The site on Aeromonas cytochrome c poses a problem of nonpolar fit. Its helices present mainly valine, alanine, cysteine, proline, phenylalanine and methionine, which a binder must match by shape, while neighboring loops offer a few hydrogen-bond partners.

Target sequence: MPKWVYTLPLLALAWGHQAKAADIDAGKAKSVVCAACHGADGKASVPTYPHLAGQNQAYLLKQMEAFKEGSRTEPLMVPFMAMLTEADMENLAAYYASLK

Starting minibinder: MEREAYRFFRRLGFSRRESRHFARMIARDPSLRLVYRAVFEARRKKPHKRRALERLVRAYRRAFRKAPESQYIHLFPPLLGMMAMILFQ

A model of the two together, with the target as the first chain:
């Protein structure tokens, strides 16, 4: 490994806010807020709620962002998205996309 | 756990009828049980969230009072999810 990998994460010193890979474990932990409707395994038991398990990660994130910014409306979903951070949404999208 | 869940929602201010129905749904649905258990344990650890939970309950009581029991399956899961949202922020 090149030696510069051990110096310091200059991005962390200079900008401190870079793009991080989505965190599936954090997404799983946050998914408790979704599971009453969408199922603990991302498979809803009530027909009115869509399954989330295995959906495309970018599609899931785009839909959550659309709810949060108001370009997609669903009265039941909008309040949930309003309370989620961008990191929450990225992590949830990664978690649900990782399910079968 | 059905009796525990009944008392939990009674203490939050739901009617006997509402609380009985919620407890039955929790008993019958593994995902509702998982979320209910997480909410129950987190509430004990976070007494400072009690007022926020009470405000949420007040907002939902209007909907439950107007709804027939057949609609509870559509109203209760969102309520439980919002409780989790308050507790796990």

All structures and outcomes here are computational predictions, not experimental measurements. Each step mutates the parent, the best binder so far.

The first step makes P77->M, G81->V and M82->Y in binder helix 5. P77 rests on target A36 and C37, G81 grazes target V33, A36 and F80, and M82 covers target P79, F80 and M83. The calculation strongly disfavors the set. No reliable pose emerges, perhaps because larger side chains crowd a closely fitted helix.

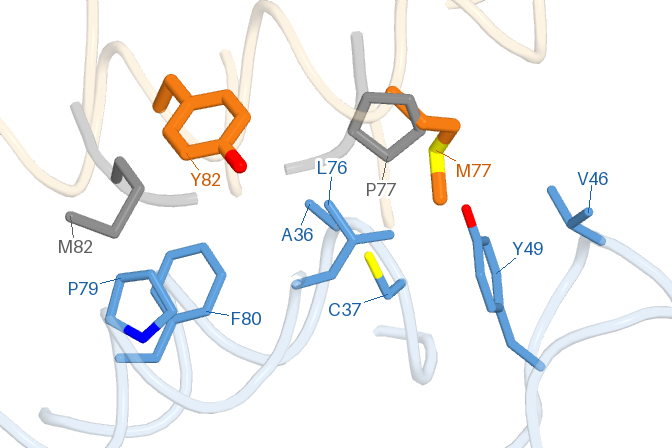
P77->M and M82->Y, with old side chains gray, new ones orange, and target residues including A36, C37, P79 and F80 blue. Only one of the repeated predictions is pictured each time, with dashes for its possible hydrogen bonds; some don't hold up in repeat predictions, and the text doesn't count them.

Next, P77->A and G81->R alter two of those positions, along with M85->F, where the methionine touches target V33, F80, M83 and L84. Predicted affinity decreases sharply. The binder cannot be placed confidently; a charged arginine facing nonpolar residues is one possible cause.

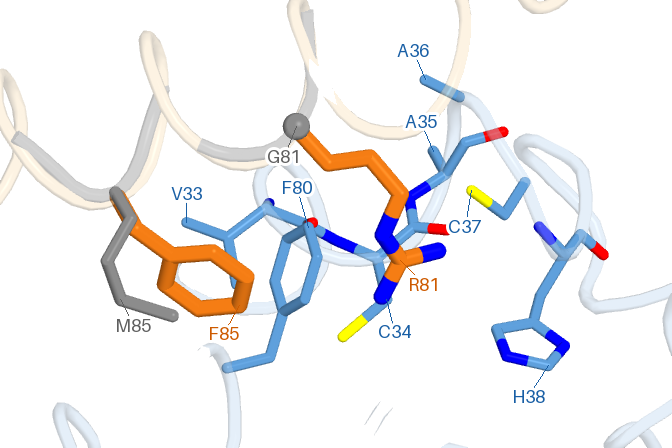
M85->F and G81->R laid onto the parent's pose, near target V33, A36 and F80.

I73->P replaces a contact with target V46, and F88->W enlarges a residue that lies on target V32 and makes a backbone hydrogen bond to target K30. The pair is inferior by the score. P73 finds no steady partner, and W88 keeps V32 without the hydrogen bond, so either loss could matter.

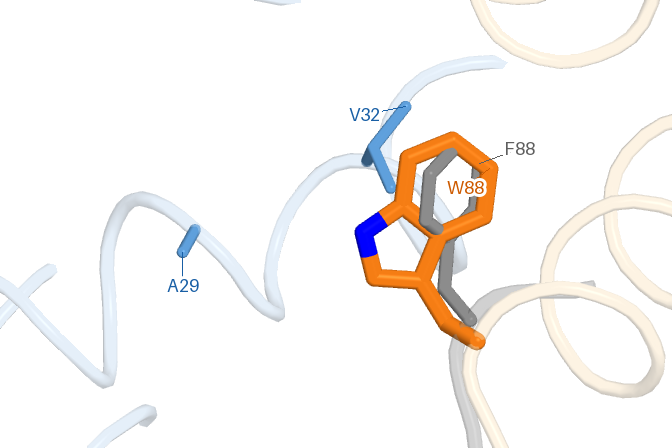
F88->W beside target A29 and V32.

H21->V, A42->S and A63->K change residues in binder helices 2, 3 and 4 that have no lasting target contact. They are predicted to weaken binding greatly. The pose becomes uncertain, which the interface contacts do not explain.

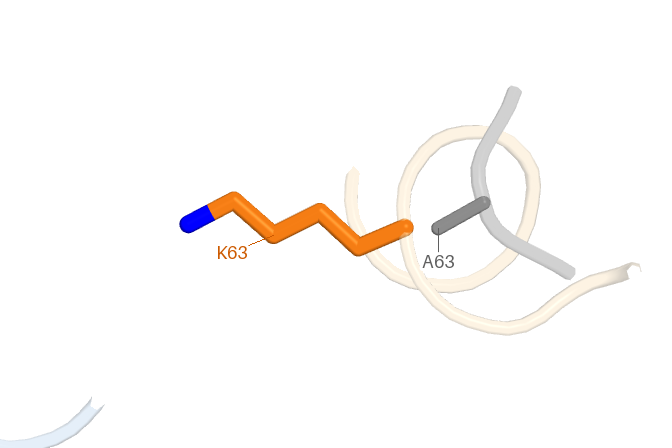
A63->K laid onto the parent's pose, with no target residue close enough to draw.

Another step joins F88->W to P78->S and A84->M. The proline sits against target C37 and L76, and the alanine against target V33. This variant is far inferior by the score. It has no dependable pose, possibly because serine gives up nonpolar packing or methionine needs too much room.

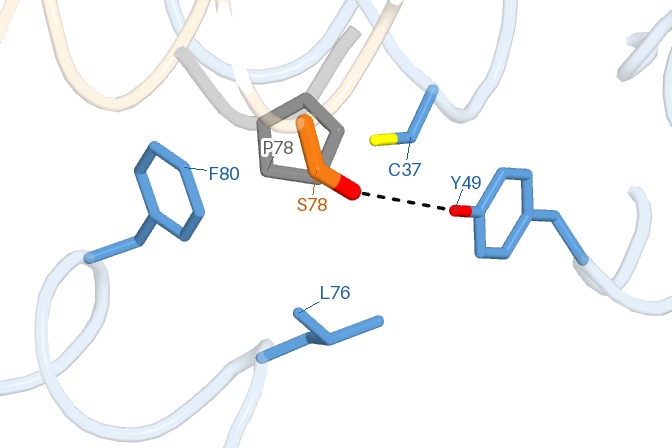
P78->S with target C37, Y49, L76 and F80.

L34->I changes a residue that skims target A40, while P77->V and M85->V revisit the contacts around target C37 and M83. The design is predicted to bind much more weakly. No convincing complex forms; all three new side chains are beta-branched, which may strain their helices.

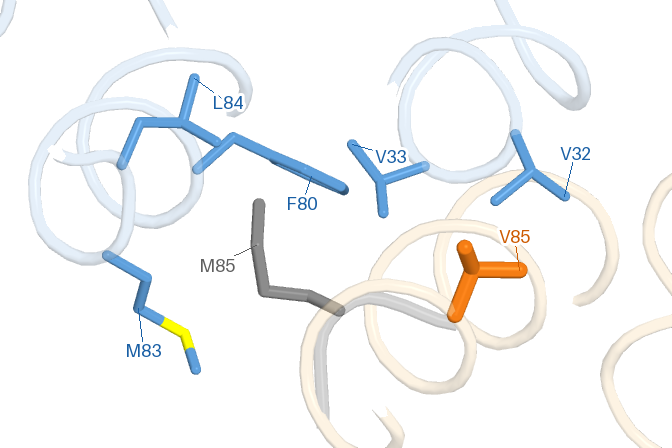
M85->V laid onto the parent's pose, among target V33, F80, M83 and L84.

M82->W, M85->F and F88->M rework the helix 5 face that runs from target P79 and M83 to V32. The calculation disfavors them heavily. W82 loses target M83, F85 loses target F80 and L84, and M88 keeps target V32 but drops the hydrogen bond. Binder V35 also leaves V32. Rigid rings may follow this surface less well than the two methionines.

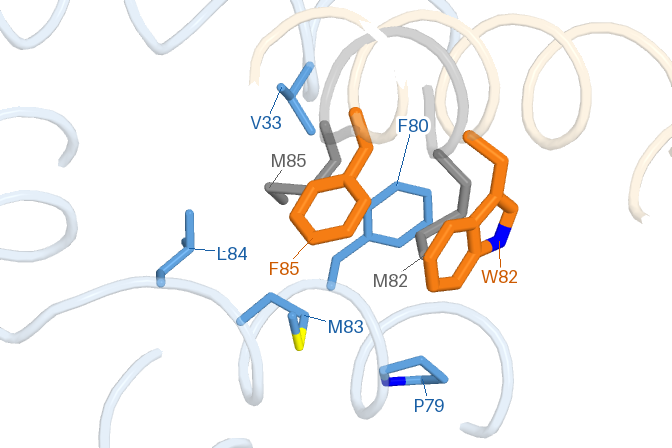
M85->F and M82->W against target V33, P79, F80, M83 and L84.

S31->V, G81->F and Q89->D come next. S31 touches target G39 and hydrogen-bonds to the target A40 backbone, whereas G81 and Q89 only brush the surface. Predicted affinity decreases steeply, and the pose is unresolved. The lost hydroxyl may contribute, as may bulk at position 81.

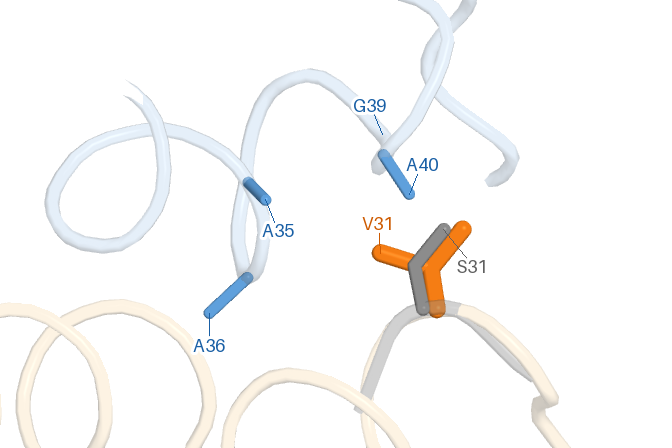
S31->V laid onto the parent's pose, by target A35, A36, G39 and A40.

H74->N, L80->M and M82->H act on a backbone hydrogen bond to target Y49, a contact with target A36 and the patch around target F80, respectively. The mutations are predicted to weaken binding. N74 preserves the bond, but M80 hardly reaches A36 and H82 holds only F80. Binder A84 and M85 also lose contacts. Histidine may be too polar for this patch.

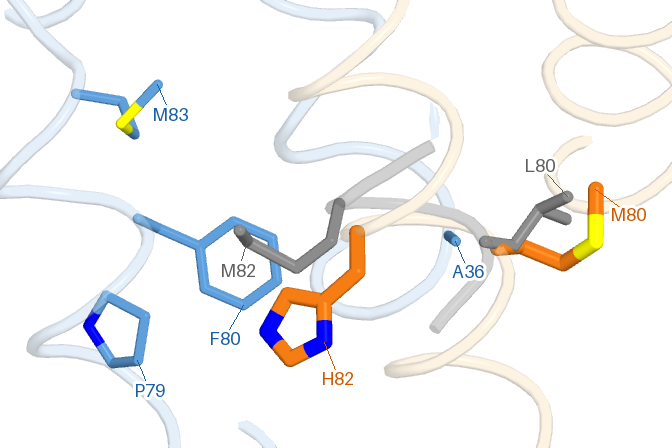
M82->H and L80->M with target A36, P79, F80 and M83.

D29->T changes the loop residue that hydrogen-bonds to target S45, while A84->V and F88->M change the neighbors of target V33 and V32. The result is much inferior by the score. V84 adds target V32, but the hydrogen bonds from binder positions 29, 31 and 88 disappear, suggesting that extra packing cannot replace these polar links.

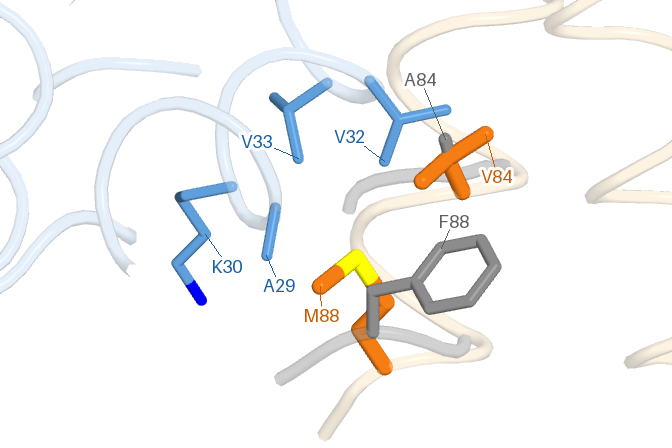
F88->M and A84->V near target A29, K30, V32 and V33.

A38->F enlarges a helix 3 residue that grazes target V32, A63->K recurs away from the interface, and M85->A trims the side chain spanning target V33, F80, M83 and L84. Predicted affinity increases, and this design becomes the parent. F38 now rests on V32, A85 retains V33 and M83, and K63 has no steady contact. Binder F88 trades its hydrogen bond for packing against target A29 and K30. Better coverage of V32 is a plausible reason, though no mutation is isolated.

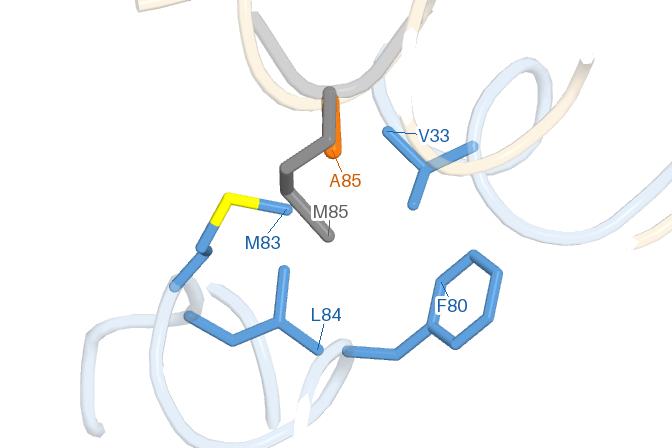
M85->A facing target V33, F80, M83 and L84.

L34->H alters a glancing contact with target V32 and A40, and P78->E replaces the ring lying on target C37 and L76. The calculation strongly disfavors the pair. H34 remains marginal, E78 keeps only L76, and binder P77 and M82 lose target C37 and M83, respectively. A carboxylate probably suits this nonpolar spot poorly.

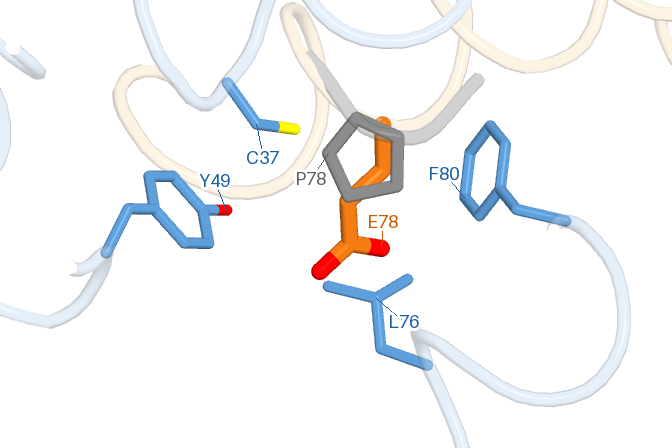
P78->E beside target C37, Y49, L76 and F80.

H74->Y and Q89->L change residues that only skim the target in this parent, the first at V46, T48 and Y49 and the second at M83. Much weaker binding is predicted. Yet Y74 packs against V46 and makes a backbone hydrogen bond to Y49, while L89 meets target K30 and M83. These contacts do not account for the decline.

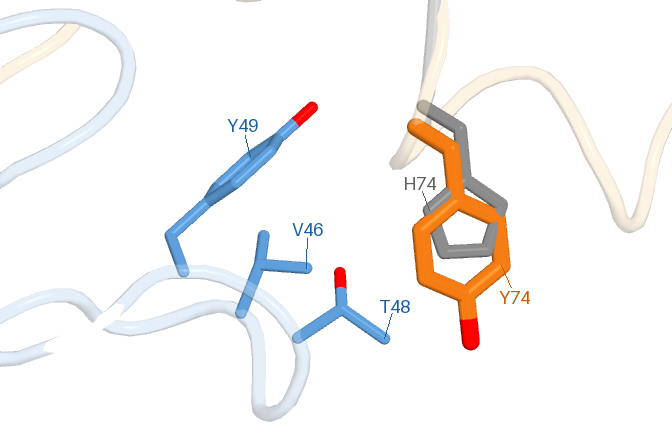
H74->Y with target V46, T48 and Y49.

F38->Y adds a hydroxyl by target V32, while P78->W and M82->W enlarge the residues over target C37 and L76 and over target P79, F80 and M83. Predicted affinity decreases greatly. Y38 keeps V32, W78 exchanges C37 for F80, and W82 again loses M83. The indoles may be too bulky to let helix 5 settle.

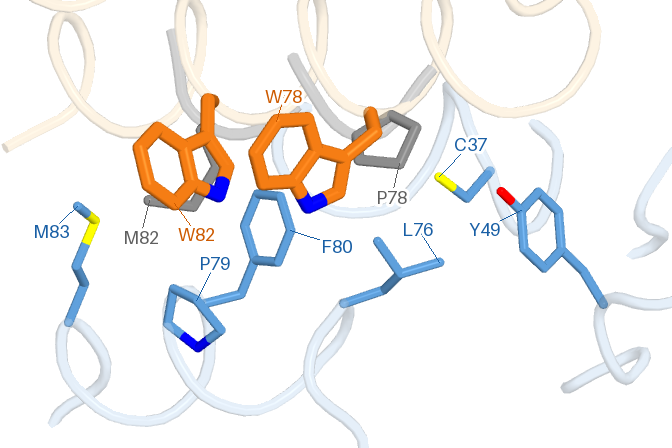
P78->W and M82->W among target C37, L76, P79, F80 and M83.

L32->I reshapes a helix 3 contact with target A36, and M82->F puts a ring on the patch around target F80. The score is essentially unchanged, and the parent stays. I32 only grazes A36, but F82 retains target P79, F80 and M83, suggesting that phenylalanine can stand in for methionine here.

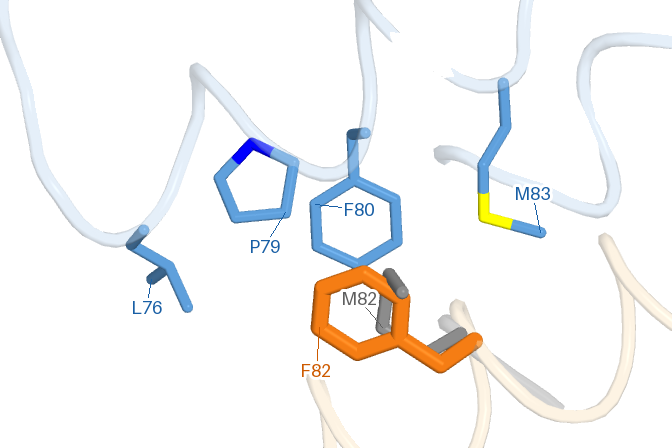
M82->F against target L76, P79, F80 and M83.

L32->F enlarges that same neighbor of target A36, and F88->A removes the ring lying on target A29, K30 and V32. The calculation favors this pair, and both mutations are carried forward. F32 holds A36, and A88 regains the backbone hydrogen bond to K30. Binder P77, L80 and A84 gain contacts with target Y49, A36 and V32, respectively. A smaller residue 88 may let helix 5 seat more closely, although F32 could also be responsible.

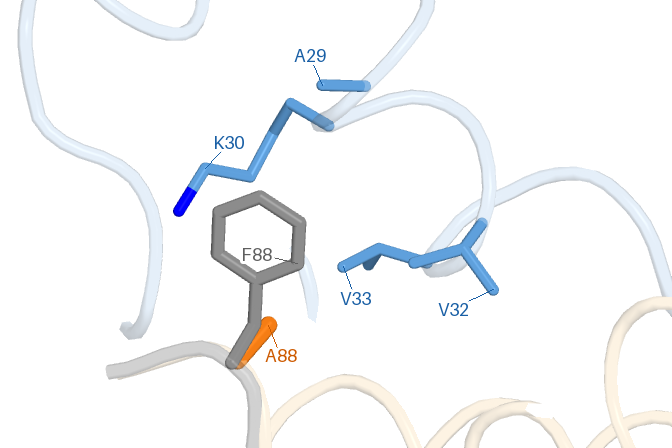
F88->A near target A29, K30, V32 and V33.

F40->R changes a helix 3 residue with no stable target contact, and A85->M restores methionine where alanine meets target V33 and M83. Predicted affinity is about level, so the parent is kept. R40 stays off the target, and M85 recovers target F80 and L84, while binder M82 and I86 lose M83. The gains and losses may cancel.

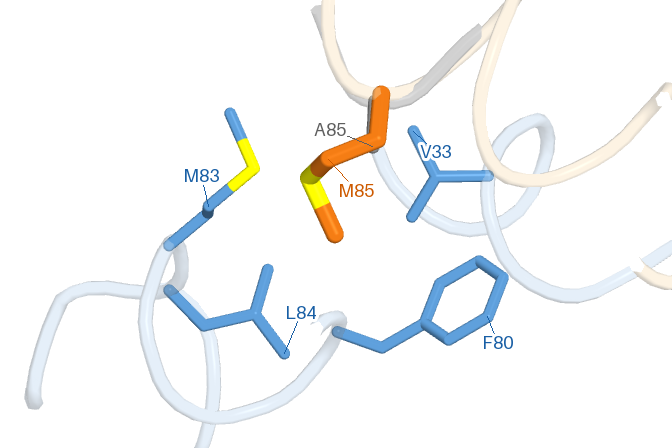
A85->M with target V33, F80, M83 and L84.

The best design carries L32->F, A38->F, A63->K, M85->A and F88->A. It has a confidently modelled interface and is predicted to bind far more tightly than the start.

Final sequence: MEREAYRFFRRLGFSRRESRHFARMIARDPSFRLVYRFVFEARRKKPHKRRALERLVRAYRRKFRKAPESQYIHLFPPLLGMMAAILAQ

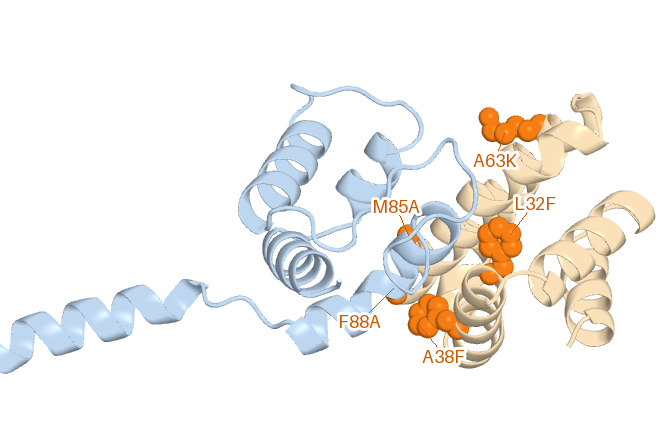
The whole final complex, with the target pale blue, the binder pale orange and side chains that differ from the start as orange spheres.

The predictions favor two closely fitted nonpolar helices with hydrogen bonds at the edges. On binder helix 3, F32, V35 and F38 cover target V32, A35 and A36. On helix 5, I73 meets target V46, and prolines 77 and 78 fit against target A36, C37, Y49 and L76. Position 82 suits methionine or phenylalanine, spanning target P79, F80 and M83. The favored design has small residues at 81, 84 and 88, while 85 appears to accept alanine or methionine. Binder D29 and S31 hydrogen-bond to target S45 and A40, and binder H74 and A88 make backbone hydrogen bonds to target Y49 and K30.

The calculation disfavors variants that replace either proline, enlarge G81, put tryptophan, tyrosine or histidine at 82, or give up the polar links at 29 and 31. Because every step combines mutations, these preferences for single positions remain inferences.